Q: The target is a carbohydrate kinase PfkB domain-containing protein from a Euryarchaeota archaeon, possibly just one domain of it.

Target sequence: MAQAKRFLRVASTEGLLRFTAVVVATLGPRGSAIYSRDGKIRIPRVPPKRVVDVTGAGDAYRAGFYAGLSRGLDLRRCGILGSSVASFVVEAPGTQTHLPTWAQALSRARKFASF

Starting binder: MSLSRRYSFESNTPSGRRLRRRLEKFFSDEEIEFILKEADKDLESLAKFPGVTEEDIEIIEDYIENGGVFVIDQ

A: All the structures and binding outcomes discussed here come from computational prediction rather than measurement.

Q: What does Glu38Trp do, in the binder's second helix?

A: It gives a large predicted loss against the starting design, our baseline. Glu38 forms a salt bridge with the target's Arg62, and with tryptophan there the complex cannot be modelled reliably. Losing the charge pairing and adding a bulky ring could both contribute.

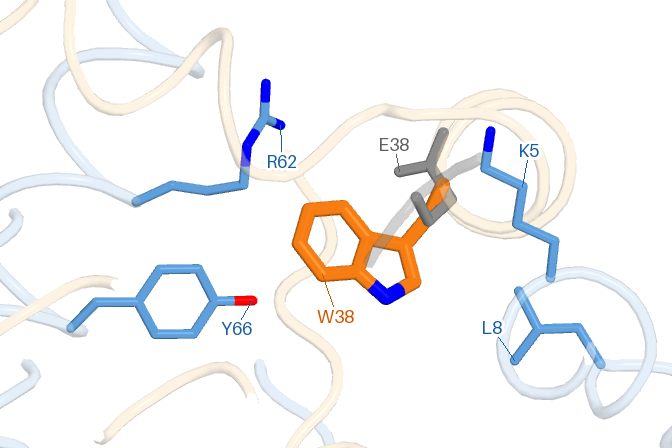
Glu38Trp near the target's Lys5, Leu8, Arg62 and Tyr66, with the old side chain gray, the new one orange and target residues blue. Only one of the repeated predictions is pictured each time, with dashes for its possible hydrogen bonds; the text goes by what most predictions agree on, which may be fewer bonds.

Q: And Val71Glu, in the binder's strand?

A: This is predicted to weaken binding greatly. Val71 packs against the target's Val24, Arg62 and Tyr66, and its backbone hydrogen bonds to Arg62. The mutant has no dependable placement on the target. Even with an arginine nearby, the site probably wants a nonpolar side chain, since burying a carboxylate means stripping away its water.

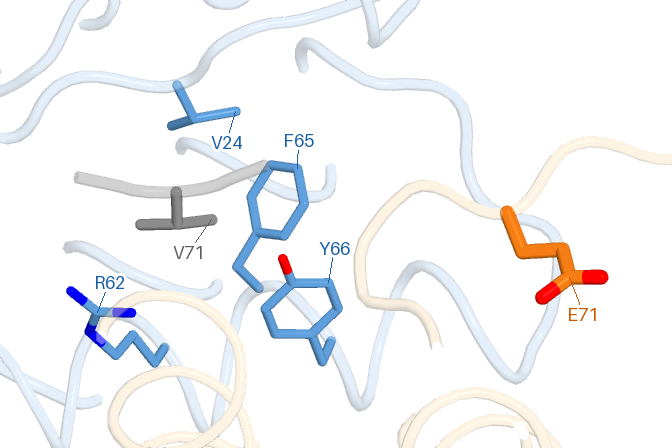
Val71Glu, overlaid on the baseline pose, with the target's Val24, Arg62, Phe65 and Tyr66.

Q: How does Ile60Tyr fare in the third helix?

A: The predicted loss is large. Ile60 rests on the target's Tyr66, Leu69 and Ser70, whereas the tyrosine mutant yields no trustworthy complex. The spot may suit a compact hydrocarbon side chain better than a long ring tipped with a hydroxyl.

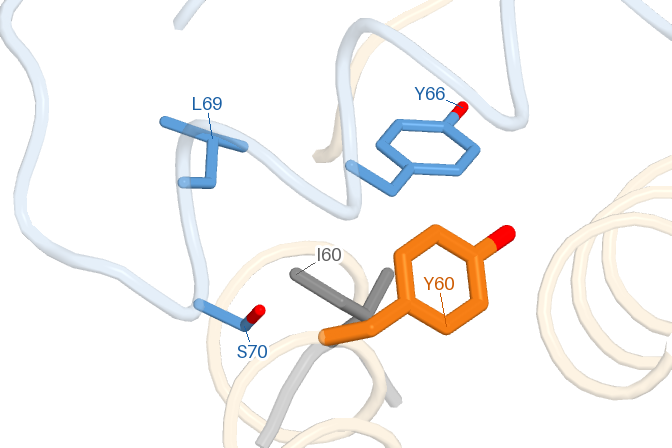
Ile60Tyr beside the target's Tyr66, Leu69 and Ser70.

Q: What about Gln74Glu, at the binder's C-terminus?

A: Predicted binding is essentially unchanged, so the baseline stays. Both residues touch the target's Ala25 and make a backbone hydrogen bond with Thr26. Glutamate also reaches the target's Leu27, and the binder's Ile64 meets the target's Tyr66, without clear benefit. A bond between backbones can plausibly survive such a modest side-chain swap.

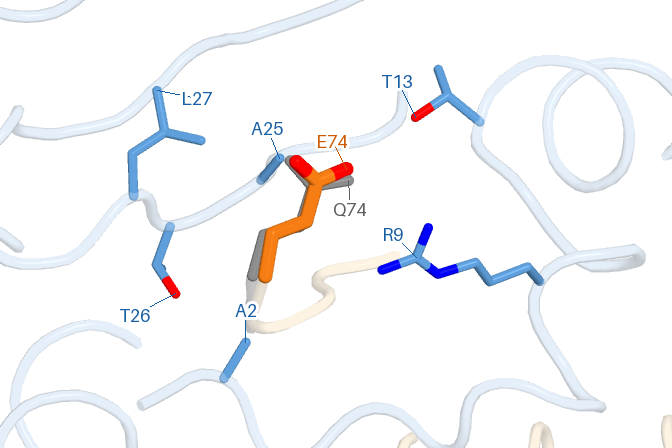
Gln74Glu with the target's Arg9, Thr13, Ala25, Thr26 and Leu27.

Q: What happens with Leu23Arg, in the first helix?

A: It is predicted to diminish binding sharply. Leu23 lies against the target's Phe19. Arginine still touches that ring, but the binder shifts: its Leu19 meets the target's Thr20 and Ala21, its Arg22 bonds to the backbone of the target's Arg18, and its Lys41 leaves the target's Arg62. A charged side chain seems a poor substitute for leucine here, despite the added contacts.

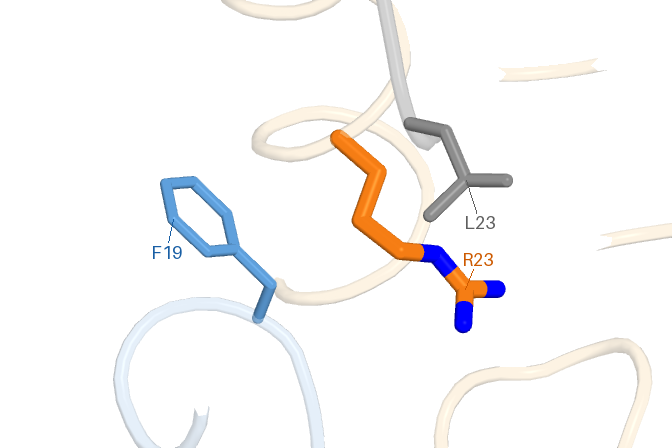
Leu23Arg next to the target's Phe19.

Q: Back in the strand, what does Val71Met do?

A: It brings a predicted gain and becomes the new baseline. Methionine keeps valine's packing on the target's Val24, Arg62 and Tyr66 and extends to Tyr61 and Phe65. This position's backbone hydrogen bond to Arg62 disappears, while the backbone of the binder's Glu38 gains one, and the binder's Ile64 touches the target's Tyr66. A longer, flexible, nonpolar side chain probably fills the aromatic pocket better. Glutamate is also longer than valine, so length alone is evidently not enough.

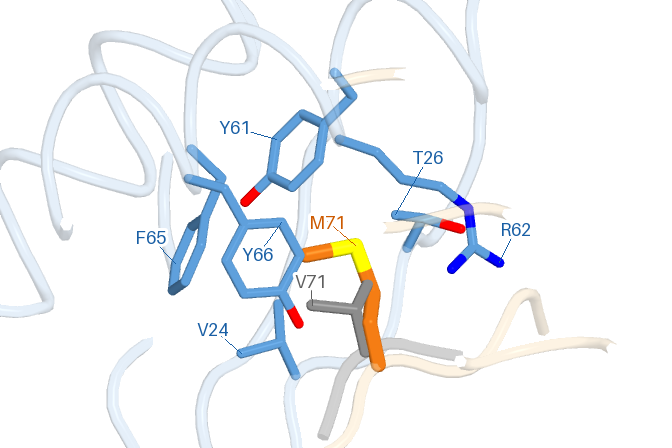
Val71Met among the target's Val24, Thr26, Tyr61, Arg62, Phe65 and Tyr66.

Q: With Met71 in place, how does Glu30Phe compare?

A: The result is a large predicted loss. Glu30, in the second helix, has no lasting contact with the target, yet the mutant cannot be placed with confidence. The contacts do not explain this. An effect on the binder's own fold is one possibility.

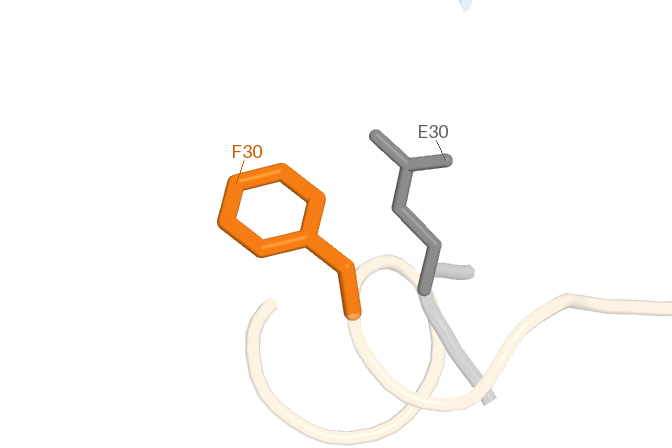
Glu30Phe, overlaid on the baseline pose, with no target residue near enough to be drawn.

Q: And Val69Tyr, in the loop leading into the strand?

A: Tyrosine is predicted to weaken binding substantially. It keeps valine's backbone hydrogen bond to the target's Thr20 and its packing on Val22, Phe65 and Tyr66, and it adds Leu69 and Leu75. However, the binder's Ser45 comes off the target's Arg62, and the binder's Ile64 comes off Tyr66. The larger ring may reach further at the expense of the fit around it.

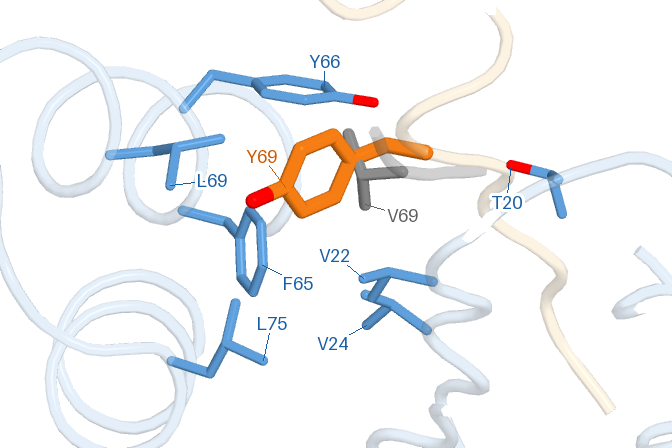
Val69Tyr with the target's Val22, Phe65, Tyr66, Leu69 and Leu75.

Q: What comes of Ser45Asp, in the second helix?

A: It is predicted to diminish binding. Ser45 hydrogen bonds to the backbone of the target's Asp59 and packs on Asp59, Arg62 and Ala63. Aspartate gives these up and puts a negative charge near Asp59, so repulsion is a likely cause. The binder's Lys41 gains a salt bridge to Asp59, and its Phe27 and Ile35 touch the target's Leu8. But its Glu38 backbone and Asp42 lose their hydrogen bonds to the target's Arg62 and Tyr66, respectively.

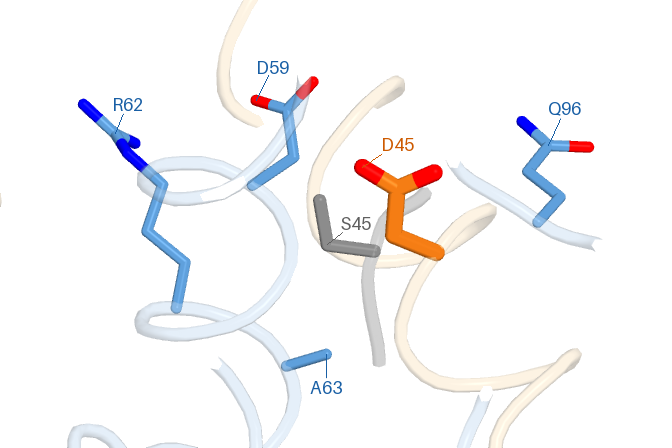
Ser45Asp near the target's Asp59, Arg62, Ala63 and Gln96.

Q: How about Phe49Leu, in the loop after that helix?

A: A large loss is predicted. Phe49 nestles against the target's Ala63, Ala67, Val85 and Trp102, and with leucine no convincing complex emerges. Both side chains are hydrophobic, which suggests that this patch needs the size or flat shape of the ring.

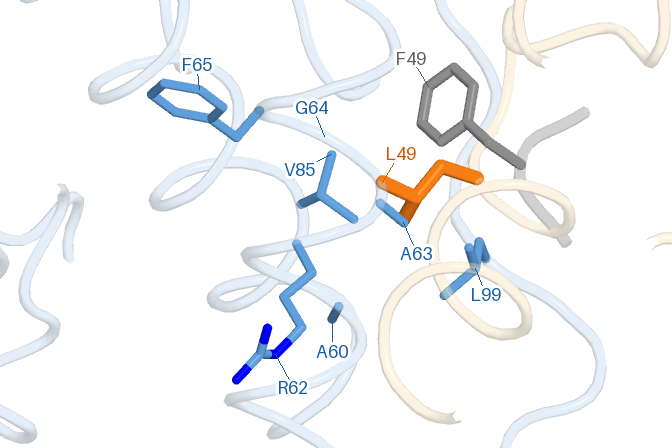
Phe49Leu, overlaid on the baseline pose, with the target's Ala63, Phe65, Val85 and Leu99.

Q: What does Asp73Pro do, at the end of the strand?

A: It is predicted to weaken binding severely. Asp73 hydrogen bonds to the target's Thr26 and forms a salt bridge with Arg62, while proline only grazes them. The binder's neighboring Gln74 also loses its contact with the target's Ala25 and its backbone bond to Thr26. Proline removes the charge and constrains the backbone, so it probably disturbs both the salt bridge and the strand pairing.

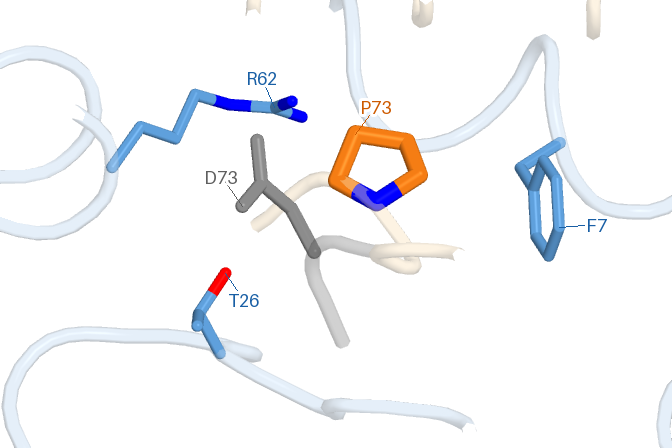
Asp73Pro beside the target's Phe7, Thr26 and Arg62.

Q: And Leu46Asp, in the second helix?

A: This mutation carries a large predicted loss. Leu46 covers the target's Tyr66 and Ala67, and the mutant's position on the target is too uncertain to read contacts from. Aspartate would presumably replace nonpolar packing with a charge that has no partner.

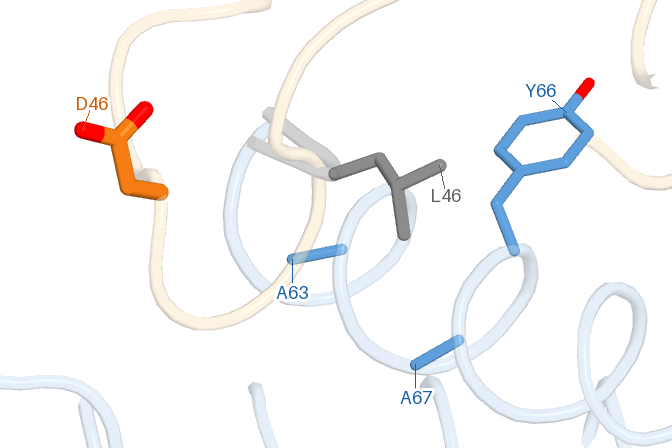
Leu46Asp, overlaid on the baseline pose, with the target's Ala63, Tyr66 and Ala67.

Q: What about Phe27Met, in the loop after the first helix?

A: Predicted binding stays about level, and the mutation is not kept. Phe27 touches the target's Leu16 and Phe19, and methionine retains only Phe19. Other contacts trade off: the binder's Glu30 and Ile35 reach the target's Phe7 and Leu8, for example, while its Phe26 leaves the target's Arg18. Another sizeable nonpolar residue seems able to stand in here.

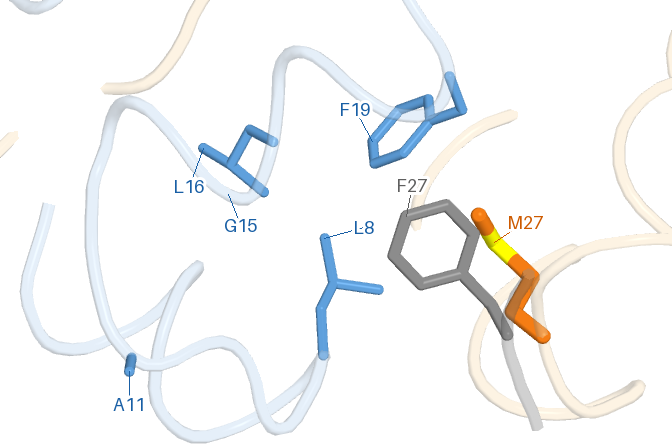
Phe27Met with the target's Leu8, Ala11, Gly15, Leu16 and Phe19.

Q: Returning to the third helix, how does Ile60Gln do?

A: It is predicted to diminish binding greatly. Glutamine holds on to the target's Tyr66 but loses isoleucine's contacts with Leu69 and Ser70, and the binder's Leu46 slips off the target's Ala67. Taken with the tyrosine mutant, this suggests that the site depends on isoleucine's compact shape and nonpolar surface.

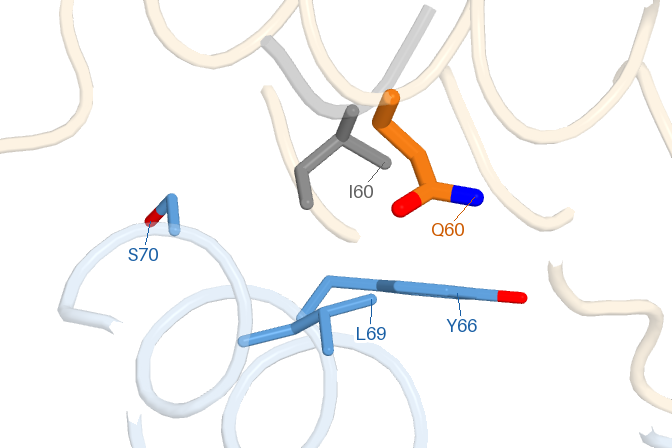
Ile60Gln beside the target's Tyr66, Leu69 and Ser70.

Q: And Leu23Gln?

A: The predicted loss is again large. Unlike leucine, glutamine makes no stable contact with the target's Phe19. The binder's Ile72 picks up the target's Thr13, but its Glu38 and Lys41 each lose a contact with the target's Arg62, and its Ser45 stops packing on Asp59. Since neutral glutamine and charged arginine both fare poorly, the shared problem is probably the loss of leucine's hydrophobic packing.

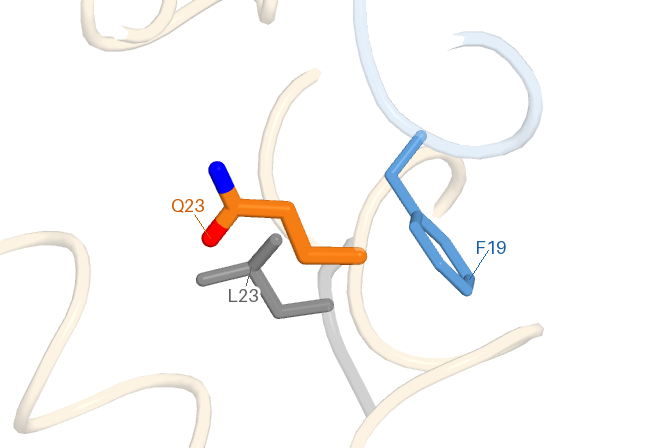
Leu23Gln next to the target's Phe19.

Q: What does Asp42Ser do, in the second helix?

A: It is predicted to strengthen binding, and it joins Met71 in the baseline. Asp42 forms a salt bridge with the target's Arg62, and both packs on and hydrogen bonds to Tyr66. Serine keeps the packing, drops the bond to Tyr66 and swaps the salt bridge for a hydrogen bond to Arg62. The binder's Ile64 also loses touch with Tyr66. These contacts alone do not explain the gain. With the binder's Glu38 and Asp73 already pairing with Arg62, a small neutral group may be easier to bury than another carboxylate.

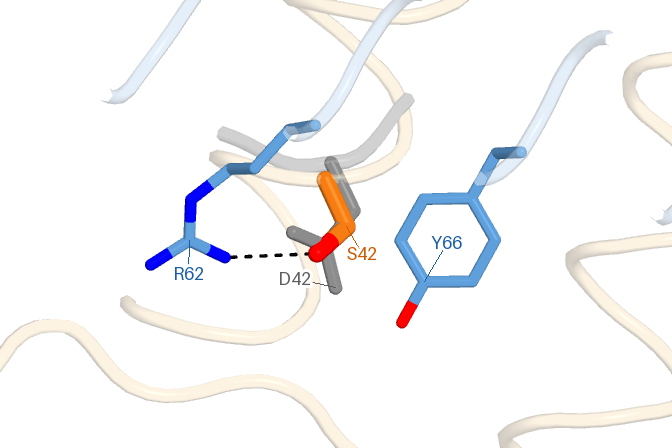
Asp42Ser with the target's Arg62 and Tyr66.

Q: How does Gln74Glu behave on this baseline?

A: Once more there is no appreciable predicted change, so glutamine stays. Glutamate keeps the contact with the target's Ala25 and the backbone bond to Thr26, and trades a contact with Arg9 for one with Leu27. No salt bridge to Arg9 appears, which may be why the charge adds nothing.

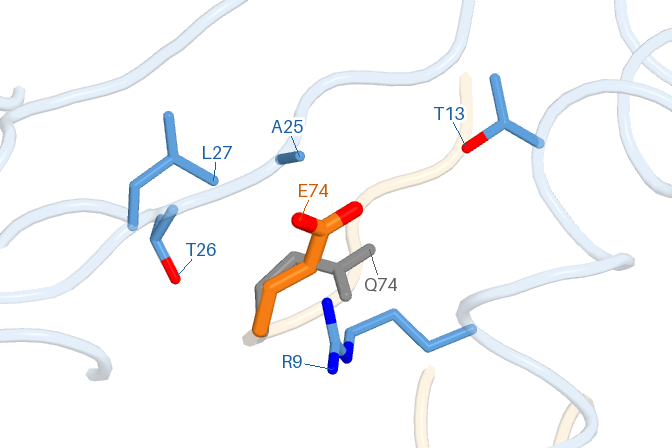
Gln74Glu with the target's Arg9, Thr13, Ala25, Thr26 and Leu27.

Q: Which design comes out best overall?

A: The one carrying Val71Met and Asp42Ser. It is predicted to bind more strongly than the starting design, and its interface is modelled with confidence.

Final binder: MSLSRRYSFESNTPSGRRLRRRLEKFFSDEEIEFILKEADKSLESLAKFPGVTEEDIEIIEDYIENGGVFMIDQ

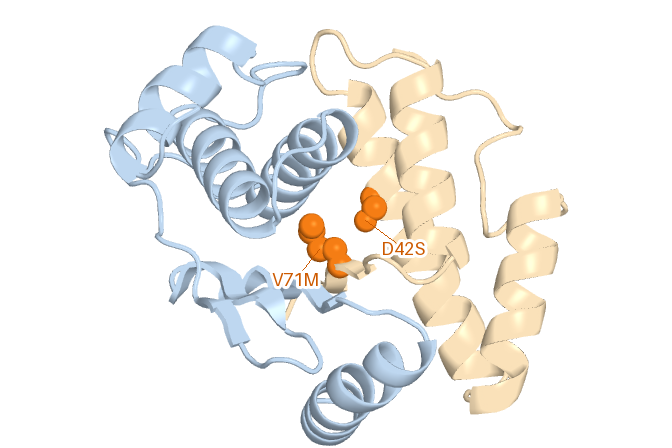
The whole final complex, with the target pale blue, the binder pale orange and the mutated side chains as orange spheres.

Q: What does this target want from a binder?

A: The predictions favor a strand that pairs backbone to backbone with the target's Val22, Val24 and Thr26, through binder positions 70, 72 and 74, surrounded by well-fitted nonpolar side chains. On the binder, that means methionine at 71 for the pocket by the target's Tyr61, Phe65 and Tyr66, with Val69, Ile60 and Leu46 also gathered around Tyr66. The binder's Phe49 supplies a ring for the patch by the target's Val85 and Trp102, and its Leu23 covers the target's Phe19.

Around the target's Arg62, the predictions favor acidic residues at binder positions 38 and 73 and small, neutral serines at 42 and 45. Position 27 tolerates methionine, and 74 tolerates glutamate.

They disfavor polar or charged replacements at binder positions 23, 46, 60 and 71, bulky rings at 38, 60 and 69, a smaller side chain at 49, proline at 73, and an acid facing the target's Asp59. Even the binder's Glu30, with no steady target contact, does not tolerate phenylalanine in the predictions, so positions away from the interface also need care.